# Reshaping an antibody against copper resistance protein C

The target, copper resistance protein C from Alteromonadaceae: MLKRAALLTVLSLFFATSALAHTSLKTSEPEAGAMLMSSPETLTLNWGSAVNPISVKVKDASGQPVDFSFSPSSEASESFSWSLPSLKPGQYTVSWVAMGKDAHKIQGDFGFMVH

The starting antibody Fv: VH: QVQLPESGPRLVKPSETLSLTCSVSGESITREYVLWTWIRQHPGKGLEWIGNISSDETTDYSPSLKTRLTISIDTSKNQFYLRLNSATAADTAVYYCARRRYTFGPSGTLEEETVVWGQGTTVTVSS VL: DIVMTQSPLSLPVTPGEPASISCRSSQSLGNDLIPNMLDWYLQKPGQSPQLLIYLGSNRFSGVPDRFSGSGSGTYFTLKISRVEAEDVGVYYCMQSMHLPYTFGQGTKVEIK

The two are predicted to dock like this:
Amino acid sequence: MLKRAALLTVLSLFFATSALAHTSLKTSEPEAGAMLMSSPETLTLNWGSAVNPISVKVKDASGQPVDFSFSPSSEASESFSWSLPSLKPGQYTVSWVAMGKDAHKIQGDFGFMVH
Amino acid sequence: QVQLPESGPRLVKPSETLSLTCSVSGESITREYVLWTWIRQHPGKGLEWIGNISSDETTDYSPSLKTRLTISIDTSKNQFYLRLNSATAADTAVYYCARRRYTFGPSGTLEEETVVWGQGTTVTVSS
Amino acid sequence: DIVMTQSPLSLPVTPGEPASISCRSSQSLGNDLIPNMLDWYLQKPGQSPQLLIYLGSNRFSGVPDRFSGSGSGTYFTLKISRVEAEDVGVYYCMQSMHLPYTFGQGTKVEIK
């Protein structure tokens, strides 16, 4: 109890406690904060453990949705990929919600830029 | 059909540990996408969420109870448990166990969220 | 913590009349990514709560169609089109969007 409270306090000063240890987004393609020279063909999300993606959305800088073929899966996996349409130059935000087998919802977002 | 009878002592002395068992029947406690839940209701008052446990032993605790609270699971007995240390009169309540289950459809969409409640057991904390 | 505020807290009704209960949350219970994580429960006298509505508007199996849920974001409504004697009890809304999960104060519906 005391050790966990101290650890959480230290981590919250620098950043959130390790959501990575349980069910968190591990990597993505495009990478968070990436500056791409061309339109990426796919969006890949990798989590630290198997999840069901409930929703994944991509929006441009004006908040307009990018229409891509998101399809949820009835089976959990650590990795999912979806095809993207051709993206014009600009900033994009990916937002997602997933559920782990432990019935916990997790969510996040990240951005990337296309030149 | 899932049933969730609660059991344990109905009278607990102040400073002692309140301990309850939820016996799950009609479903395996190891089912994925399920939160096994404790909720209580103080006399003449509303409902208070206490905490959850999943079959992998991931727990969530109410912040107001966290320092005194342990929720645990025994998959071989198909049971989950509530321990609340250092009981006071403020812990007098009807205690419910419940099951929150999420179901995904064939297309993978979140299709249904169901909650089944036990019948409740009254615990009195009194000398 | 998300505060859930119900109105009214007491609702006397005549059988056959409609009833409406509101629930307001201090934060949004859904967005364009995930459905509104709001339940409605009925606790009949002497019974444990039972689920009526999940995800804001979906009737649970076996719940009569006189019950309907609507709303989104921070404001939700449960309606009973024609109250019957078996509908008396305390109605609660509950959010499961954010930990800790929280309930409204309850609305006592009783026959006048």
């Amino acid at each position: 109890m005391l050790k966990r409270a101290a650890l959480l306090t230290v981590l919250s000063l620098f950043f959130a406690t390790s959501a990575l240890a349980h069910t968190s987004l591990k990597t993505s393609e495009p990478e968070a904060g990436a500056m791409l020279m061309s339109s990426p063909e796919t969006l890949t999300l990798n989590w630290g453990s198997a999840v069901n993606p409930i929703s994944v959305k991509v929006k441009d800088a004006s908040g307009q949705p990018v229409d891509f073929s998101f399809s949820p899966s009835s089976e959990a996996s650590e990795s999912f990929s979806w095809s993207l349409p051709s993206l014009k130059p600009g900033q994009y935000t990916v937002s997602w919600v997933a559920m782990g087998k432990d019935a916990h919802k997790i969510q996040g977002d990240f951005g990337f830029m296309v030149h | 059909q899932v049933q969730l009878p609660e059991s344990g002592p109905r009278l607990v002395k102040p400073s002692e540990t309140l301990s309850l068992t939820c016996s799950v029947s009609g479903e395996s406690i190891t089912r994925e996408y399920v939160l096994w839940t404790w909720i209580r209701q103080h006399p003449g008052k509303g409902l208070e969420w206490i905490g959850n446990i999943s079959s992998d032993e991931t727990t969530d605790y109410s912040p107001s109870l966290k320092t005194r609270l342990t929720i645990s699971i025994d998959t071989s007995k198909n049971q989950f448990y509530l321990r609340l240390n250092s009981a006071t009169a403020a812990d007098t309540a009807v205690y419910y166990c419940a099951r929150r289950r999420y179901t995904f459809g064939p297309s993978g969409t979140l299709e249904e969220e169901t909650v089944v409640w036990g019948q409740g057991t009254t615990v009195t904390v009194s000398s | 913590d998300i505060v859930m505020t119900q109105s009214p807290l007491s609702l006397p009704v005549t059988p056959g009349e409609p009833a409406s209960i509101s629930c307001r949350s201090s934060q949004s219970l859904g967005n364009d990514l995930i459905p509104n994580m709001l339940d409605w429960y009925l606790q009949k006298p002497g019974q444990s709560p039972q689920l009526l509505i999940y995800l804001g508007s979906n009737r649970f199996s076996g719940v009569p169609d006189r019950f309907s849920g609507s709303g989104s974001g921070t404001y939700f409504t449960l309606k009973i089109s024609r109250v019957e004697a078996e509908d008396v009890g305390v109605y609660y809304c509950m959010q499961s969007m954010h930990l800790p999960y929280t309930f409204g104060q309850g609305t006592k519906v009783e026959i006048k």

The site spanned strand residues, including Asn52, Ile54, Lys57, Lys59, Val97, Met99, Ala103, His104 and Lys105, and loops carrying Pro72, Lys101 and Asp102. The heavy chain gathered around Met99 to His104, while the light chain lay across the neighbouring strands and their lysines.

Antibody residues are prefixed H: or L:, target residues have no prefix, and numbering is sequential along each chain. Every structure and every shift in binding described here was computed, not measured. Each variant was built on the best design so far, the incumbent, and compared with it.

## H:Y33F and L:S96T

The predicted effect was positive, and this pair became the incumbent. In CDR-H1, H:Phe33 gave up the tyrosine's hydrogen bond to Asn52 but rested against that residue, keeping its contacts with Met99, Gly100 and Lys101 and its backbone bond to Lys101. In CDR-L3, L:Thr96 preserved a backbone bond to Lys105. The tyrosine's hydroxyl seemed dispensable, though either change could have supplied the gain.

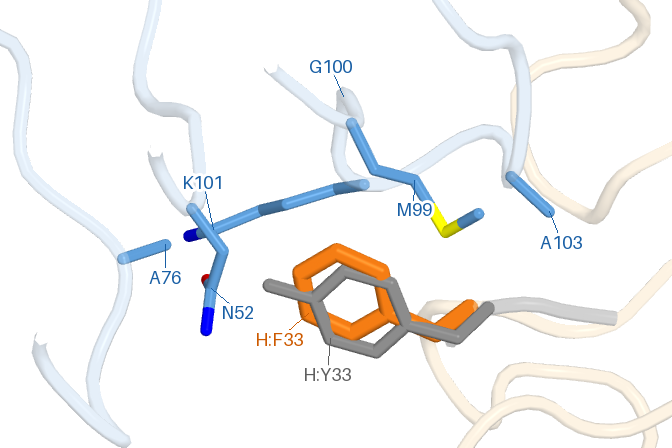
H:Y33F beside Asn52, Met99 and Lys101, with the old side chain gray, the new one orange and target residues blue. Throughout, dashed lines are the polar contacts of just the one model drawn; the text follows the consensus of the predictions, so the two can differ.

## H:D60G, H:S107D, H:G108D and L:N31D

These had a strongly negative predicted effect. Glycine removed the CDR-H2 aspartate that touched and hydrogen-bonded to His104, and the new CDR-H3 aspartates found no charged partner. L:Asp31 gained a salt bridge to Lys57, but L:Leu33 slipped off Ser55. Losing the His104 bond was one plausible cost.

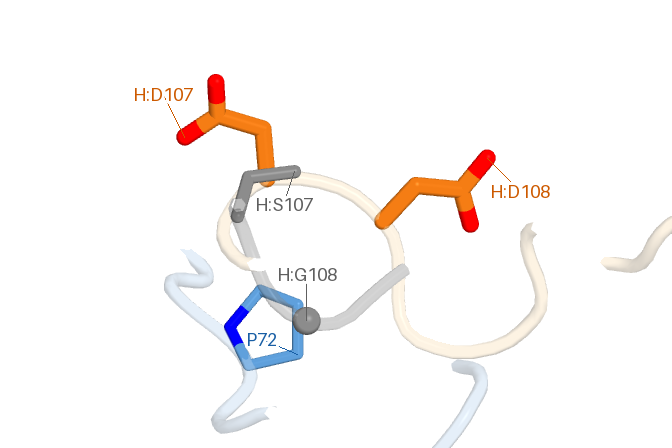
H:G108D and H:S107D near Pro72, with the old binder laid onto the new pose.

## H:S107T, H:G108R, L:M97L and L:H98E

The prediction was positive, making this variant the incumbent. None of these CDR-H3 and CDR-L3 residues did more than graze the target. Elsewhere, H:Thr109 settled against Ile54 and hydrogen-bonded to its backbone, and H:Phe33 reached Ala76, while L:Asp32 lost a backbone bond to Lys57. The benefit may have come indirectly, through loop shape.

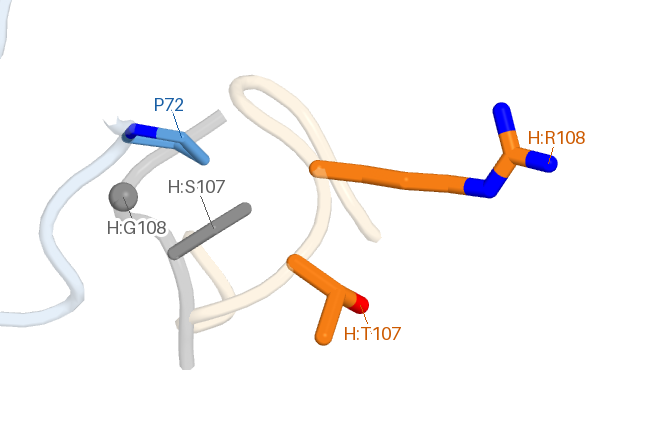
H:G108R and H:S107T near Pro72, with the old binder laid onto the new pose.

## H:F33G, H:D60S, H:F104N and L:L33Y

Here the predicted effect was sharply negative, and the complex could not be placed reliably. The changes removed both phenylalanine rings beside Asn52 and Met99, shortened the partner of His104, and enlarged the CDR-L1 leucine lying over Ser55, Lys57, Ser95 and Val97. Any of these could have hurt.

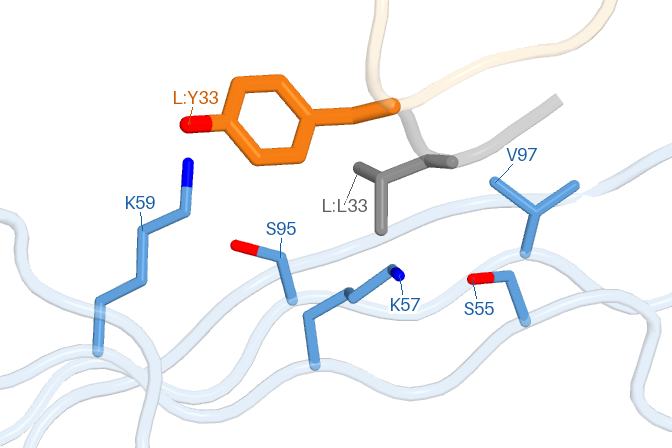
L:L33Y near Ser55, Lys57 and Val97, with the variant laid onto the earlier design's pose.

## H:E32W, H:V34F, H:D60S and L:L33Y

A large negative effect was predicted, again without a trustworthy pose. Tryptophan could not replace the salt bridge from H:Glu32 to Lys101, and phenylalanine added bulk where H:Val34 had only skimmed the target. H:D60S and L:L33Y recurred from the previous variant, making them suspects without isolating either.

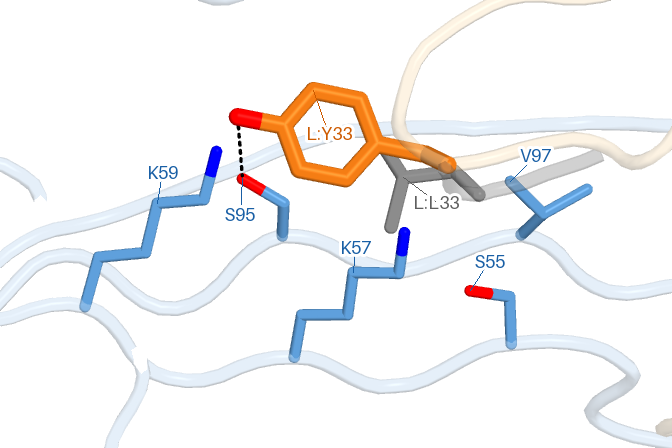
L:L33Y among Ser55, Lys57, Ser95 and Val97.

## H:E57G and L:N36D

The predicted effect was neutral, so the incumbent stayed. Neither position, in CDR-H2 and CDR-L1 respectively, held a lasting contact before or after, which probably explained the indifference to their charges.

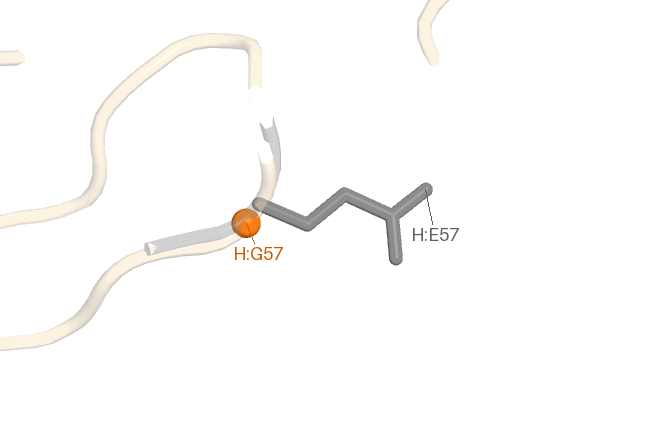
H:E57G, with no target residue close enough to be drawn.

## H:L35P, H:S54T, H:D60R and L:Y101H

This set came out strongly negative in the prediction. H:Arg60 formed a salt bridge with Asp102 but abandoned His104, as did H:Thr58. H:Pro35 still touched Ala103, H:Thr54 stayed against Asp102, and L:His101 lost a faint contact with Lys105. Pairing with Asp102 apparently could not offset releasing His104, although proline may also have strained CDR-H1.

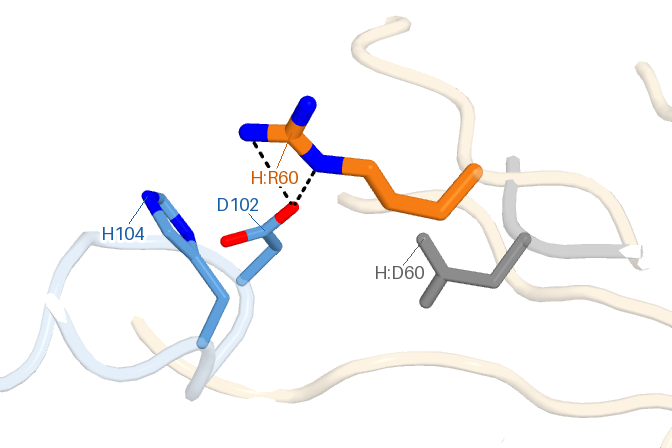
H:D60R beside Asp102 and His104.

## H:D60E and L:D32I

The pair's predicted effect was heavily negative. The longer H:Glu60 still hydrogen-bonded to His104 but no longer nestled against it. In CDR-L1, isoleucine erased the salt bridge to Lys59, putting a hydrocarbon beside positive charges. Contacts from H:Leu110 to Ile54 and L:Ile34 to Lys105 also went, despite new light-chain contacts with Val97 and Ile54. Both acid length and charge pairing may have mattered.

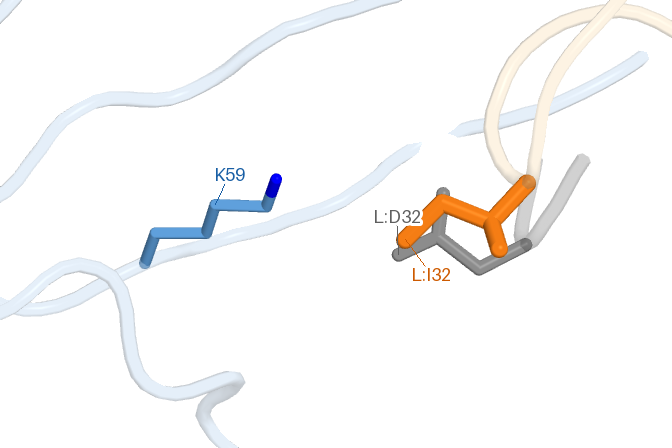
L:D32I beside Lys59.

## H:L35H, H:D56N, H:F104M and H:P106I

The modelled effect was negative by a wide margin. H:His35 gained a bond to the Asp102 backbone, and H:Asn56 removed a like charge near that residue. In CDR-H3, however, H:Met104 left Asn52 and Met99 for Ile54 and Pro72, and H:Thr109 lost Ile54 and Phe70. Replacing both the ring and a rigid proline may have unsettled the loop.

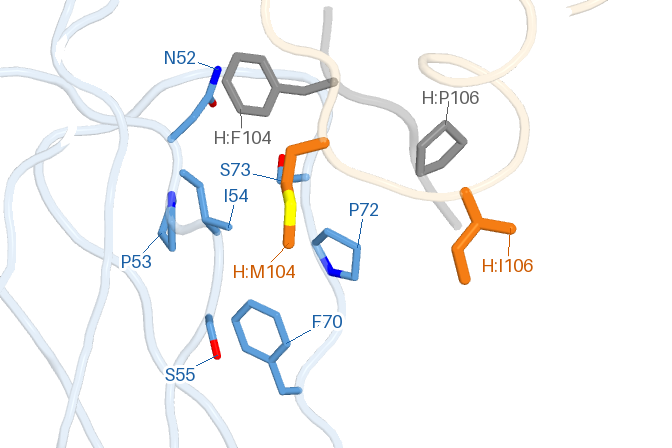
H:F104M and H:P106I near Asn52, Ile54 and Pro72.

## H:Y102F and H:T109G

Predicted binding was essentially unchanged, and the incumbent remained. In CDR-H3, H:Phe102 covered Met99 and Ala103 as tyrosine had, suggesting that the ring was the useful part. H:Gly109 lost the bond to the Ile54 backbone and close contact with Ile54, Phe70 and Pro72. The contacts did not explain why that cost so little.

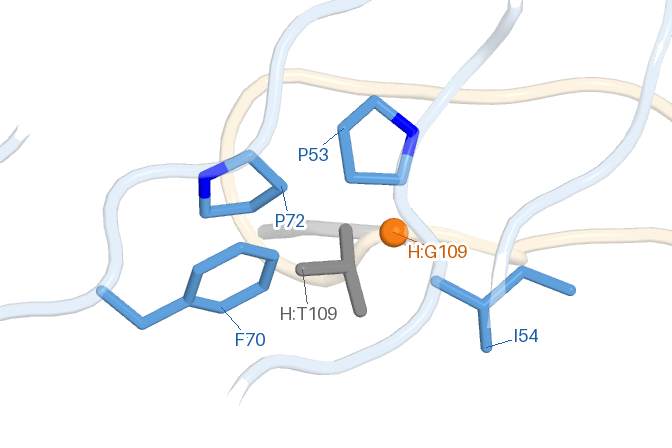
H:T109G beside Ile54, Phe70 and Pro72.

## H:F33Y, H:D56T, H:F104Y and L:L33H

Together these gave a large negative predicted effect. Both tyrosines hydrogen-bonded to Asn52, and H:Tyr104 also bonded to the Ser74 backbone, but it left Met99. L:His33 lost Val97, while H:Thr56 only brushed Asp102. New polar bonds seemed a poor trade for nonpolar contact.

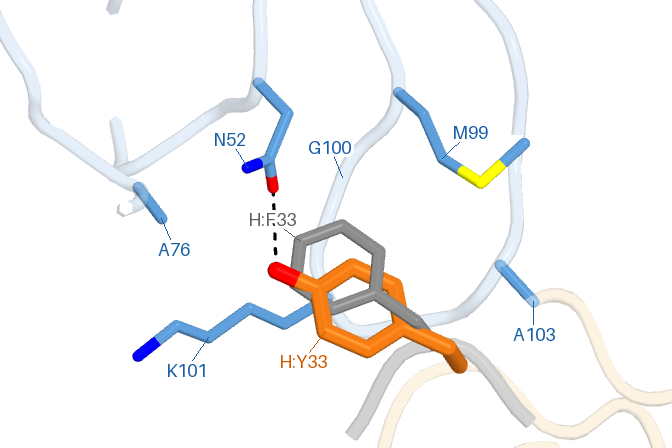
H:F33Y beside Asn52, Met99 and Lys101.

## H:F33K, H:Y102F, H:T107G and L:L97G

The predicted effect was plainly negative. H:Lys33 kept most of the ring's contacts and bonded to Asn52, and H:Phe102 held Met99 and Ala103. But the H:Glu32 salt bridge to Lys101 disappeared, perhaps disturbed by the added positive charge. H:Thr109 and H:Leu110 also loosened from Ile54, and the glycines, both at marginal contacts, may have made their loops floppier.

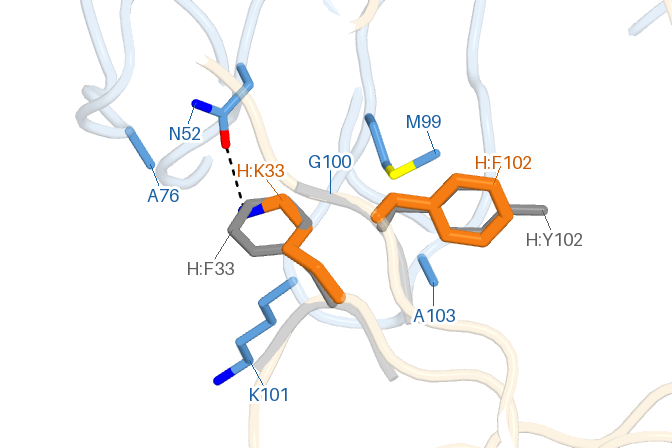
H:F33K and H:Y102F near Asn52, Met99, Lys101 and Ala103.

## H:T107W and L:M37W

The calculation showed no appreciable effect, leaving the incumbent in place. H:Trp107 merely grazed Pro72, as threonine had. In CDR-L1, L:Trp37 reached Ile54 and Lys105, while L:Ile34 let go of Lys105. The extra bulk seemed to redistribute contact with little net benefit.

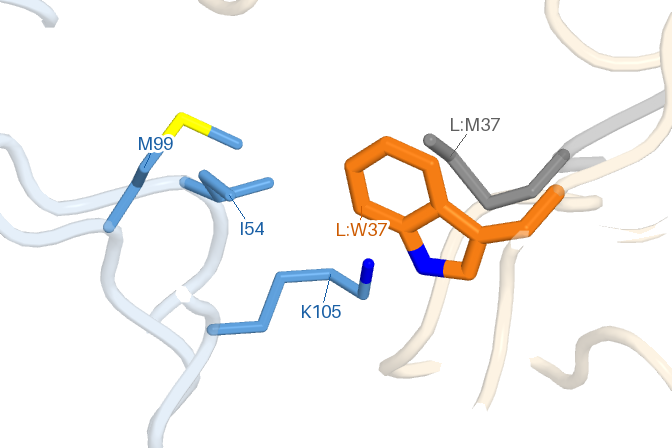
L:M37W near Ile54, Met99 and Lys105.

## H:F33G and L:D32I

A strongly negative effect was predicted, with the antibody in a different pose. H:Gly33 had only a backbone bond to Asp102 in place of the ring's broad contact, and L:Ile32 made no lasting contact in place of the Lys59 salt bridge. These positions probably helped to orient the two chains.

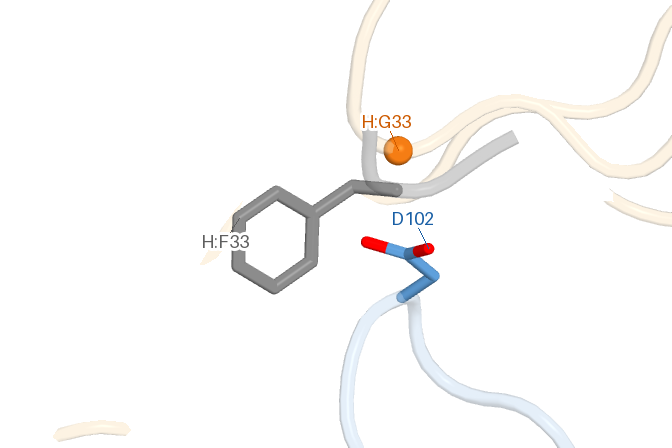
H:F33G near Asp102, with the old binder laid onto the new pose.

## H:F33I, H:S54Y, H:L110E and L:L33Y

The prediction was deeply negative and yielded no dependable pose. A branched side chain replaced the flat H:Phe33, tyrosines replaced the small serine against Asp102 and the leucine over Val97, and a charge replaced H:Leu110 beside nonpolar Ile54. Crowding and mismatched polarity were both plausible causes.

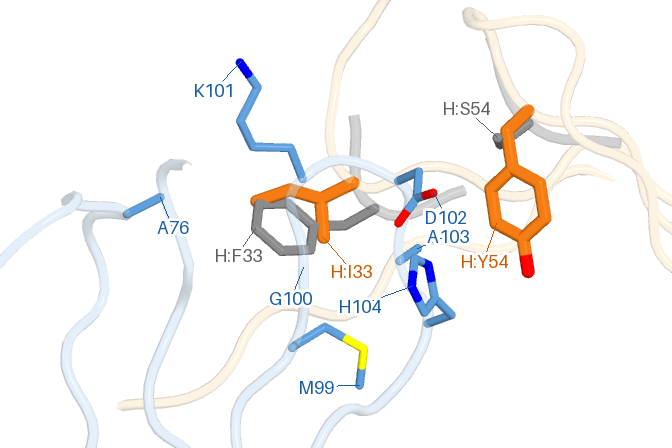
H:F33I and H:S54Y near Met99, Lys101, Asp102 and His104.

## H:Y102L and L:I34Y

This pair had a large negative predicted effect, and the pose shifted. H:Leu102 kept Ala103 but lost Met99, while L:Tyr34 turned from Lys105 to Ile54. H:Phe33 also lost Asn52, and H:Thr109 lost Ile54. Since phenylalanine had been tolerated at H:102, leucine may have lacked the ring's reach, though the light-chain change could have been responsible.

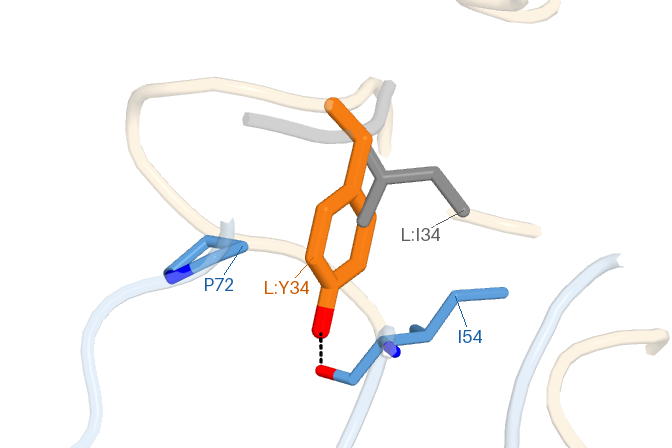
L:I34Y near Ile54 and Pro72, with the old binder laid onto the new pose.

## H:Y102W, H:F104Q, L:D32W and L:I34K

The predicted effect was severely negative, and no credible pose emerged. Beside Met99, one ring grew and the other became a polar amide. CDR-L1 lost its acid for Lys59 and gained a lysine where isoleucine had met Lys105, probably inviting repulsion.

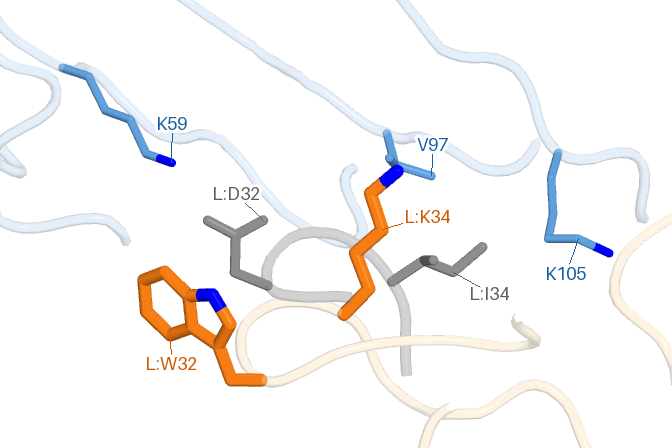
L:D32W and L:I34K near Lys59, Val97 and Lys105, with the variant laid onto the earlier design's pose.

## The best design

The overall best was the third variant: VH: QVQLPESGPRLVKPSETLSLTCSVSGESITREFVLWTWIRQHPGKGLEWIGNISSDETTDYSPSLKTRLTISIDTSKNQFYLRLNSATAADTAVYYCARRRYTFGPTRTLEEETVVWGQGTTVTVSS VL: DIVMTQSPLSLPVTPGEPASISCRSSQSLGNDLIPNMLDWYLQKPGQSPQLLIYLGSNRFSGVPDRFSGSGSGTYFTLKISRVEAEDVGVYYCMQTLELPYTFGQGTKVEIK

It carried H:Y33F, H:S107T, H:G108R, L:S96T, L:M97L and L:H98E. Its predicted advantage over the start was large, and its interface was modelled with confidence.

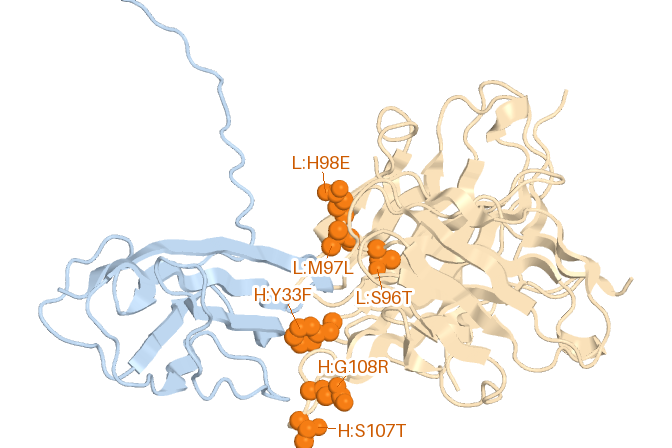
The final complex, with the target pale blue, the binder pale orange and side chains that differ from the start as orange spheres.

## What this target wants

Because changes came in groups, these preferences are inferences. The predictions favored rings around Met99: phenylalanine at H:33 and H:104, and tyrosine or phenylalanine at H:102. They also favored compact nonpolar residues along the strands, with L:Leu33 over Val97, L:Ile34 against Lys105 and H:Leu110 against Ile54.

Around those contacts, they favored well-placed acids: H:Glu32 for Lys101, L:Asp32 for Lys59 and the short H:Asp60 for His104. Every variant that replaced one of these had a much worse prediction.

The predictions argued against removing the central rings, putting bulkier rings at L:33 or L:34, and trading nonpolar contact for extra hydrogen bonds. H:57, H:107, H:109, L:36 and L:37 looked more tolerant, and modest changes around the CDR-H3 and CDR-L3 fringes remained compatible with better predicted binding.